The target is an ASCH domain-containing protein from Xanthomonadaceae.

Target sequence: MNLETPLLGFTNPQFHTGRNTSVRRGDRWHEAAQAHIEQGAGRYSEPLPLLTELRRFDTLTPADLRDEHDPACRTPEGLLAVMQRLYPGFQADETVTLVHFQWMPST

Starting binder sequence: QEEEKREKAAAIRRLLLENIEFGIAAMASILRRYRRRRRRRRYHHEEEEEEEEDEEEEVDEEAVRRKIRRVRRAALANIRALLRRFYAIMNA

This is the structural model for those sequences.
């Protein structure tokens, strides 16, 4: 796998039509221009463009999170709980990357 | 019947516009990062008299062009798929 077309992984790969947002710990995804989107069962999409943005977690607003595919992550409080569950010791002042992509079902 | 076709076409048109806007934004973001790196190099030409490009942080312009081309290709593929769906709806 090269850095130009990485795989954006999802435990529950259910996406809505249009813009989707996924928040990732750190800055690993900041420079990614496109990715395959994981769809489950070993399937993945064709490369999709990414729009990325580095943020401090504690600057995130509900507007920043409205397109999160997971409803639990569409508020800063809900997202913090999810991040802390996934990453014990996650702090609200940490850097995260907002990763955006456009989804079209039946591809 | 005719109203349902119009609603489906309007939804596809909205998705088309969103995908175009998203593709433009993604490419602009790549260019903005590239310009920021280049501007840092030019920021020193005021009084530093440092004419030479700093080799410690090289900017691979070919890599930037490749990123833009890949994003454009992916965005255009999505746009074409939406246009096909639009025409299929209008011809149904």
């Amino acid at each position: 796998m090269n850095l130009e077309t990485p795989l954006l992984g999802f435990t529950n790969p259910q996406f809505h039509t249009g813009r989707n947002t996924s928040v990732r710990r750190g800055d690993r995804w900041h420079e990614a221009a496109q990715a395959h989107i994981e769809q489950g069962a070993g399937r993945y999409s064709e490369p999709l463009p990414l729009l990325t943005e580095l943020r401090r977690f504690d600057t995130l607003t509900p507007a920043d999170l409205r397109d999160e595919h997971d409803p639990a992550c569409r508020t800063p409080e809900g997202l913090l709980a999810v991040m802390q569950r996934l990453y014990p010791g996650f702090q609200a002042d940490e850097t995260v990357t907002l990763v955006h992509f456009q989804w079209m079902p039946s591809t | 019947q005719e109203e349902e076709k119009r609603e489906k076409a309007a939804a596809i048109r909205r998705l088309l516009l969103e995908n175009i806007e998203f593709g433009i934004a993604a490419m602009a973001s790549i260019l903005r990062r590239y310009r920021r790196r280049r501007r840092r190099r030019r920021y020193h030409h005021e009084e530093e008299e440092e004419e030479e490009e700093d080799e410690e942080e090289e900017v691979d312009e070919e890599a930037v062009r490749r990123k833009i081309r890949r994003v454009r290709r992916a965005a255009l593929a999505n746009i074409r798929a939406l246009l096909r769906r639009f025409y299929a709806i209008m011809n149904a």

All structures here are predicted, and every outcome is computed from their interfaces rather than measured.

What does Arg33His do in the binder's first helix?

Predicted affinity is essentially unchanged. Arginine hydrogen-bonds to the target's Thr52, including its backbone. The shorter histidine leaves that residue, bonds to the backbone of the target's His30 and rests against His30 and Glu31. Smaller gains and losses appear elsewhere, and the exchange seems to be an even one. The starting design remains the incumbent, the best so far.

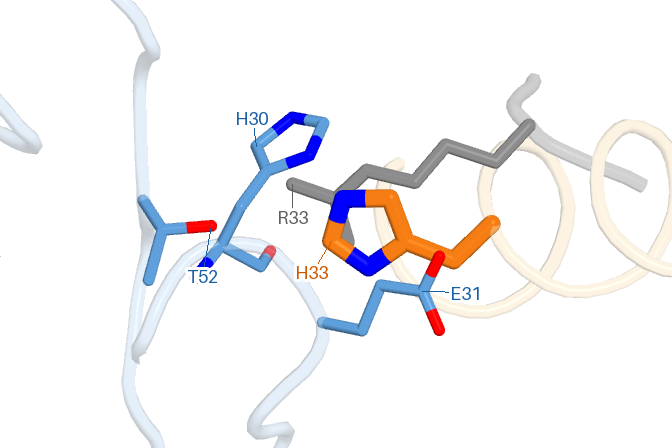
Arg33His beside the target's His30, Glu31 and Thr52, with the old side chain gray, the new one orange and target residues blue. Only one of the repeated predictions is pictured each time, with dashes for its possible hydrogen bonds; the text follows the consensus of the predictions, so the two can differ.

How does Lys67Glu, in the second helix, compare?

It comes out level in the prediction and is not kept. Reversing the charge removes a salt bridge and a backbone hydrogen bond to the target's Glu31, while contact with the target's Ala33 survives. The binder's Arg33 picks up a bond to the Glu31 backbone, which may compensate.

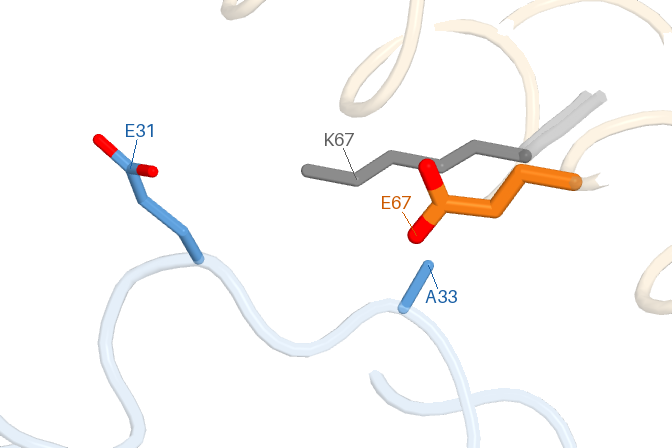
Lys67Glu with the target's Glu31 and Ala33.

What happens with Ala75Tyr + Asn78Arg?

The pair is predicted to destabilize the complex severely and is dropped. In the incumbent's second helix, Ala75 just grazes the target's Pro49 and Asn78 lies against its Met104. The new design has no reliable placement, so its contacts cannot be read. Both side chains grow considerably and may crowd the interface, but neither can be blamed individually.

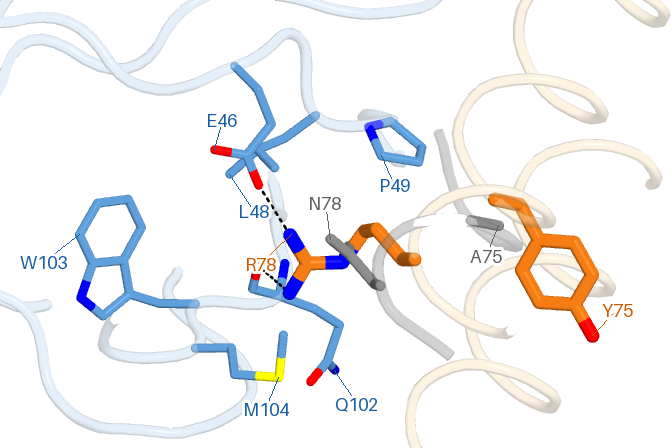
Ala75Tyr + Asn78Arg near the target's Leu48, Pro49, Gln102 and Met104.

What is the effect of Ala26Met in the first helix?

Predicted affinity falls, and alanine stays. The methyl group only brushes the target's Leu50 and Leu51, whereas methionine presses against both and against Pro49. Meanwhile the binder's Phe22 loses Pro49 and Leu50, and its Asn19 loses the target's Gln102. The larger side chain seems to win its contacts at its neighbors' expense.

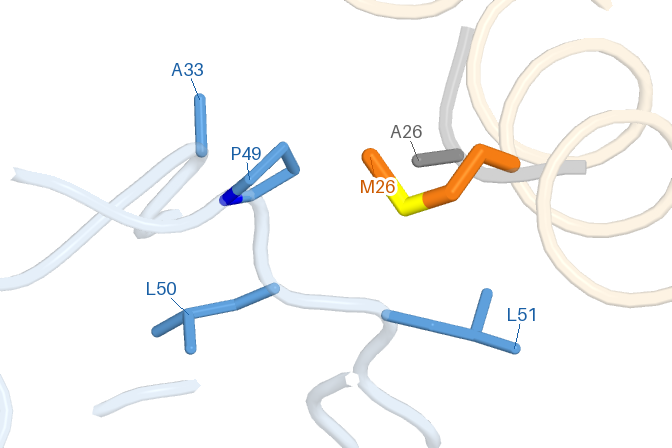
Ala26Met with the target's Pro49, Leu50 and Leu51.

How does Phe22Leu + Ala74Trp fare?

It comes out far behind in the prediction and is discarded, with no dependable binding arrangement. In the incumbent, Phe22 of the first helix covers the target's Pro49 to Leu51 and His100 to Gln102, while Ala74 of the second sits against Pro49. Shrinking the former could weaken packing and enlarging the latter could cause a clash, though this design alone cannot separate the two.

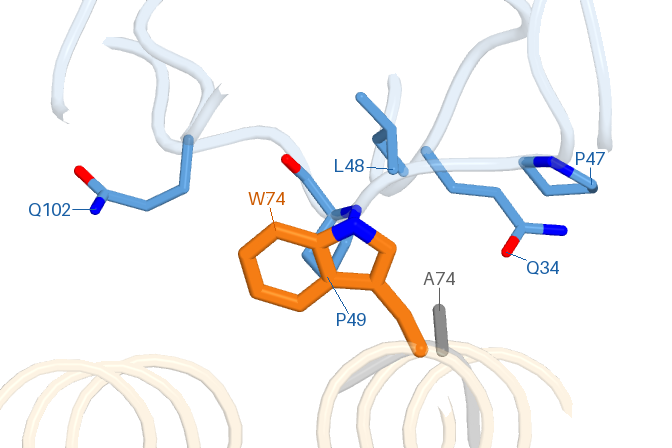
Ala74Trp, from the variant laid onto the earlier design's pose, near the target's Gln34, Pro47, Leu48 and Pro49.

What about Asn78Trp?

This substitution is predicted to destabilize the complex, so asparagine stays. Tryptophan keeps the contact with the target's Met104 and also reaches its Leu48 and Trp103. Farther away, the binder's Ile30 meets the target's Ala33, and its Lys67 loses the salt bridge to Glu31. These contacts do not clearly explain the decline, but they show that touching more of the target need not help.

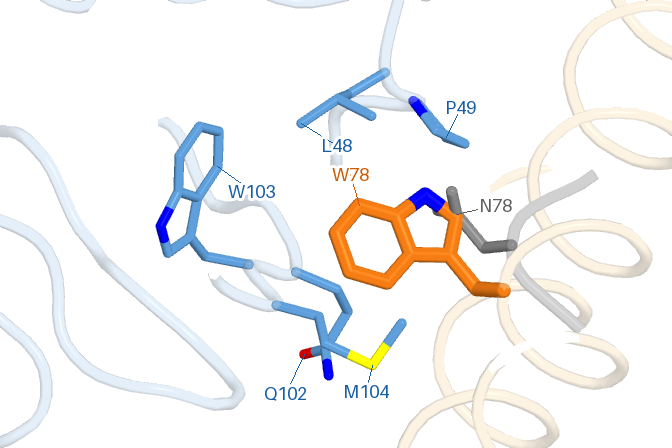
Asn78Trp with the target's Leu48, Trp103 and Met104.

What does Phe22Leu do on its own?

Predicted affinity falls, and the design is set aside. Leucine still touches the target's Pro49, His100 and Phe101, but lets go of Leu50, Leu51 and Gln102. New contacts from the binder's Glu18 and Ala25 do not make up for it. The broad aromatic ring probably spans this patch better than a branched chain can. The decline is milder than with Phe22Leu + Ala74Trp, suggesting that the tryptophan added harm of its own.

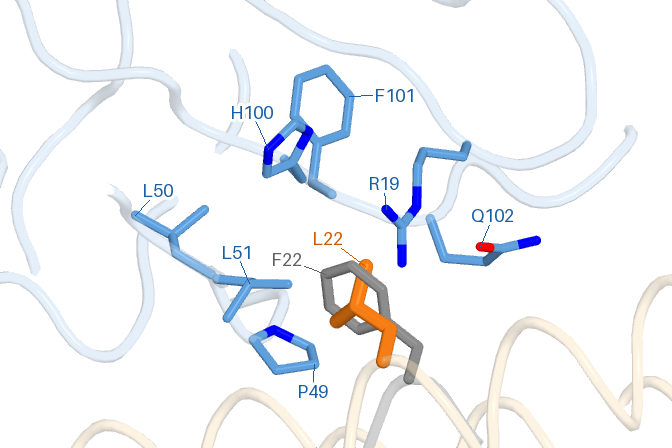
Phe22Leu with the target's Pro49 to Leu51 and His100 to Gln102.

Where does Ala25Pro leave the binder?

It ends up far behind in the prediction and is not adopted. Ala25 makes only glancing contact with the target's Leu51, yet the proline design cannot be placed on the target with any certainty. Proline lacks the backbone amide hydrogen that a helix uses, so it probably distorts the first helix close to the binder's Phe22.

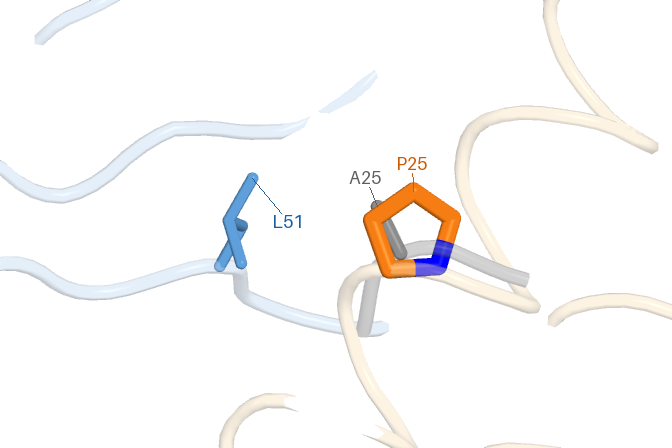
Ala25Pro beside the target's Leu51.

What follows from Arg37Thr, further along the first helix?

The complex is predicted to be about as stable as before, and the incumbent stands. Arginine forms a salt bridge with the target's Glu31, while the short, neutral threonine makes no consistent contact. As with Lys67Glu, one ion pair to Glu31 appears dispensable, perhaps because water competes for exposed charges.

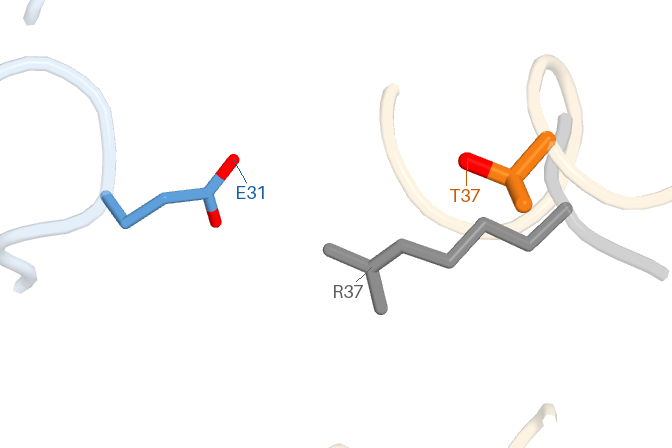
Arg37Thr beside the target's Glu31.

How does the complex respond to Asn19Gln?

Predicted affinity holds steady, so asparagine remains. Glutamine carries the same amide on a longer arm and lies against the target's Gln102 just as asparagine does. The neighboring binder residue Glu18 gains a hydrogen bond to Gln102, without evident benefit.

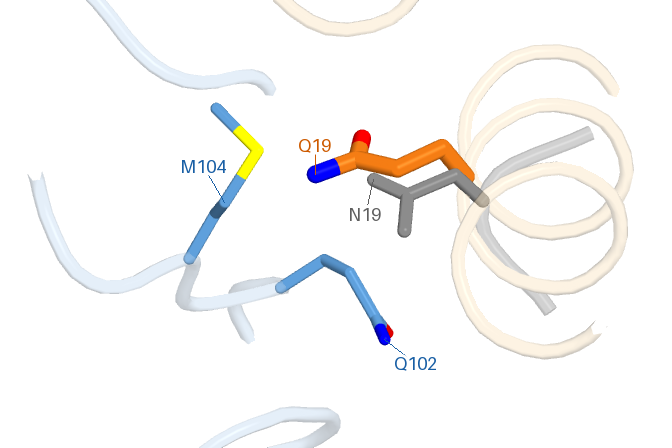
Asn19Gln with the target's Gln102 and Met104.

And what of Arg33Lys?

Predicted affinity rises sharply, and this design becomes the incumbent. Lysine gives up arginine's bond to the backbone of the target's Thr52 but still hydrogen-bonds to that residue. It also bonds to the backbone of the target's His30 and lies against it, while the binder's Ile30 settles onto the target's Ala33. Arginine engaged Thr52 and histidine engaged His30, but lysine reaches both. Its flexible chain and compact amino group plausibly fit between them.

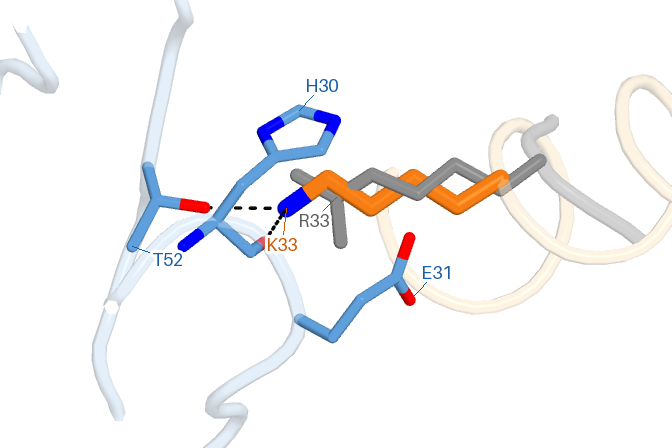
Arg33Lys with the target's His30, Glu31 and Thr52.

With Lys33 in place, what does Asn19Gln + Phe22Ser do?

The combination is predicted to destabilize the complex greatly and is rejected. The binder no longer finds a well-defined position on the target. Asn19Gln alone was neutral in the starting design, so the serine is the likely cause. A small polar side chain cannot replace the ring that covered the target's Pro49 to Leu51 and His100 to Gln102.

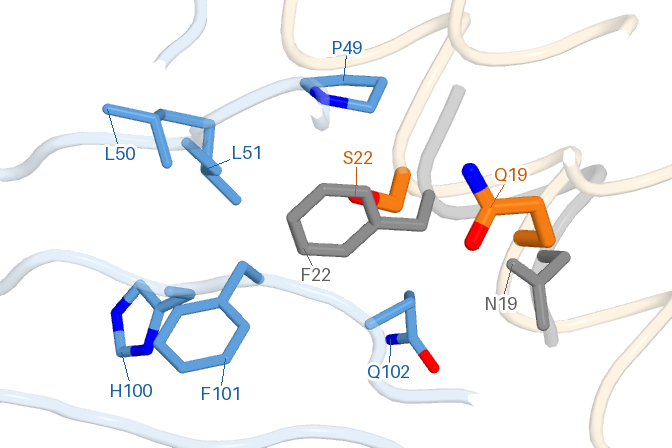
Asn19Gln + Phe22Ser with the target's Pro49 to Leu51 and His100 to Gln102.

What difference does Asn19Thr make?

It draws level with the incumbent in the prediction and is not carried forward. Threonine rests against the target's Gln102, as asparagine does, and hydrogen-bonds to it. With asparagine, glutamine and threonine performing alike, this position seems to accept a range of uncharged polar side chains.

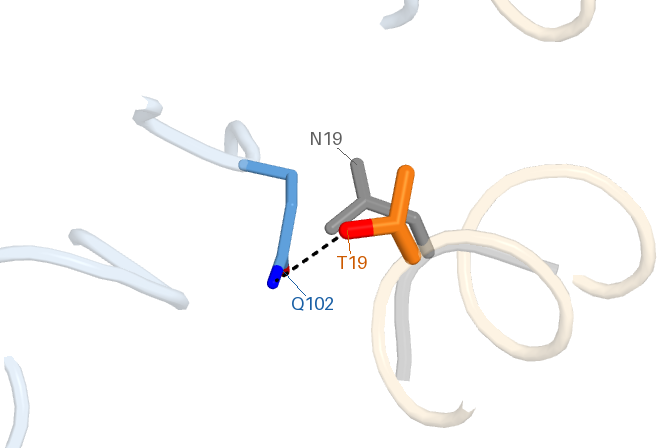
Asn19Thr beside the target's Gln102.

How does Ala81Lys + Arg85Met, late in the second helix, turn out?

It comes out ahead in the prediction and is the new incumbent. Ala81 barely reaches the target's Met104, and lysine there has no lasting contact. Arg85 lay against Met104 and hydrogen-bonded to the backbone of the target's Pro105 and Thr107, whereas methionine simply packs against Pro105. The binder's Leu82 also gains Pro105, and its Asn78 regains Met104. Closer nonpolar packing on this loop may outweigh the lost hydrogen bonds, although neither substitution is tested alone.

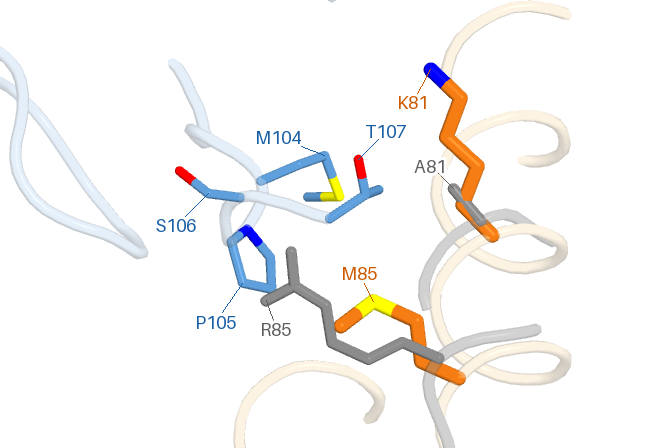
Ala81Lys + Arg85Met with the target's Met104, Pro105, Ser106 and Thr107.

What comes of adding Ala26Phe + Arg70Lys?

Predicted affinity falls steeply, and neither substitution is kept. Phenylalanine turns alanine's light touch on the target's Pro49, Leu50 and Leu51 into full contact and extends to its Ala33. However, the binder's Phe22 loses Leu50, its Ile30 loses Ala33 and its Leu15 loses Pro105. In the second helix, lysine drops arginine's faint contacts with the target's Glu4 and Gln34. The resemblance to Ala26Met points to crowding at position 26, though a contribution from Lys70 cannot be excluded.

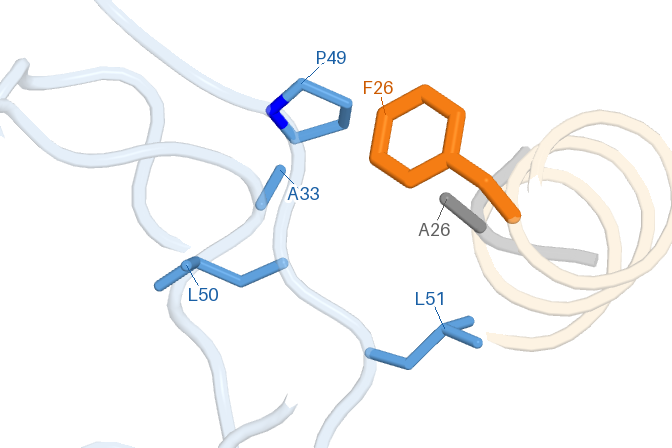
Ala26Phe with the target's Ala33, Pro49, Leu50 and Leu51.

How does Phe22Leu behave in the current incumbent?

It again comes out behind in the prediction, and phenylalanine stays. This time leucine holds the target's Gln102 along with Pro49, His100 and Phe101, but Leu50 and Leu51 are still lost. That loss is common to both designs with a lone Phe22Leu, suggesting that reaching those leucines is part of the ring's value.

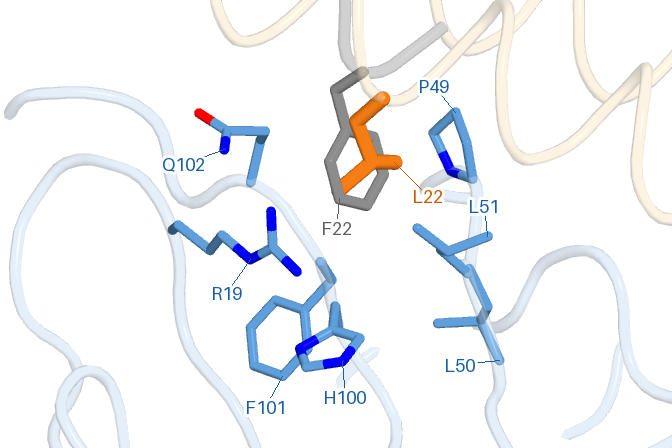
Phe22Leu with the target's Pro49 to Leu51 and His100 to Gln102.

What is the result of Leu82Arg + Met85Gln?

These substitutions are predicted to destabilize the complex and are left out. Both original side chains lie against the target's Pro105, and neither replacement does. Arginine keeps the target's Met104 and bonds to the backbone of Trp103, while glutamine only skims Met104 and Thr107. The binder's Leu15 and Asn78 also lose their hold on this loop. The effects cannot be separated, but together they suggest that the loop prefers nonpolar partners.

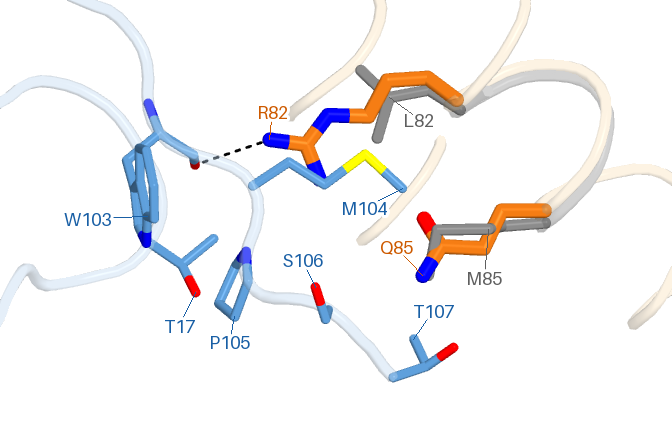
Leu82Arg + Met85Gln with the target's Trp103, Met104, Pro105 and Thr107.

What does Arg70Gln change?

Predicted affinity stays about the same, and the incumbent is retained. Arginine only grazes the target's Glu4 and Gln34, while glutamine sits more firmly against Gln34. Neither the positive charge nor the closer contact seems to matter much, which supports the suspicion that Ala26Phe drove the decline of Ala26Phe + Arg70Lys.

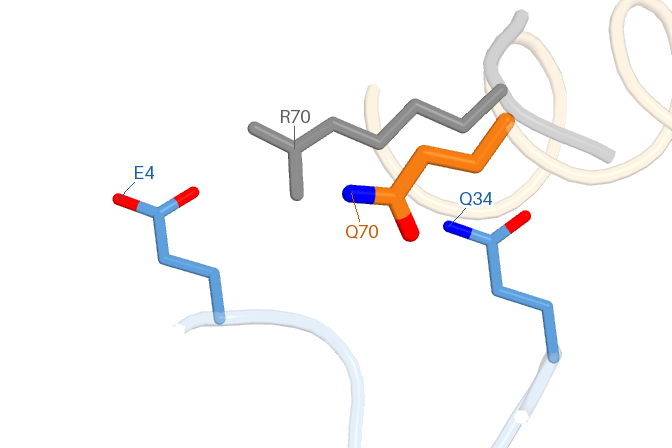
Arg70Gln with the target's Glu4 and Gln34.

Which design is best overall?

The one carrying Arg33Lys + Ala81Lys + Arg85Met comes out far ahead of the start in the prediction, with a confidently modelled interface.

Final binder sequence: QEEEKREKAAAIRRLLLENIEFGIAAMASILRKYRRRRRRRRYHHEEEEEEEEDEEEEVDEEAVRRKIRRVRRAALANIRKLLRMFYAIMNA

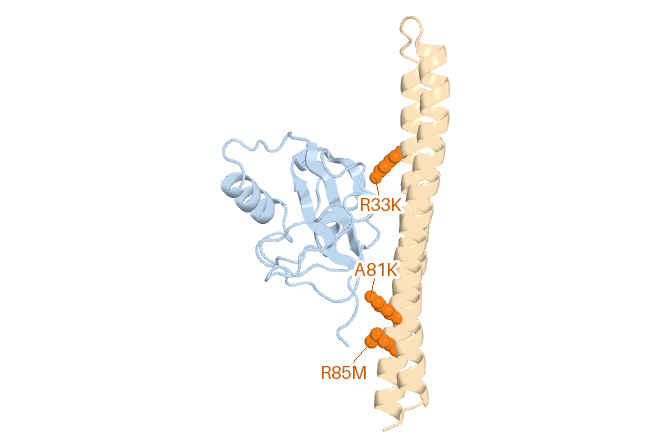
The whole final complex, with the target pale blue, the binder pale orange and the side chains that differ from the start shown as orange spheres.

What does this target want from a binder?

The predictions favor phenylalanine at binder position 22, spanning the target's Pro49 to Leu51 and His100 to Gln102, and lysine at 33, linking its His30 and Thr52. They also favor nonpolar side chains, Leu82 and Met85, against the target's Met104 and Pro105 loop, although that evidence comes from paired substitutions. Around this core, the binder's Ala25, Ala26 and Ala74 appear best left small, and Asn78 is preferred to the larger residues tried. Position 19 accepts several polar side chains, and the positive charges at 37, 67 and 70 each look dispensable.

The predictions argue against shrinking Phe22, putting proline into the first helix, making positions 82 and 85 both polar, and adding bulk beside the target's Pro49 to Leu51, where new contacts can displace existing ones.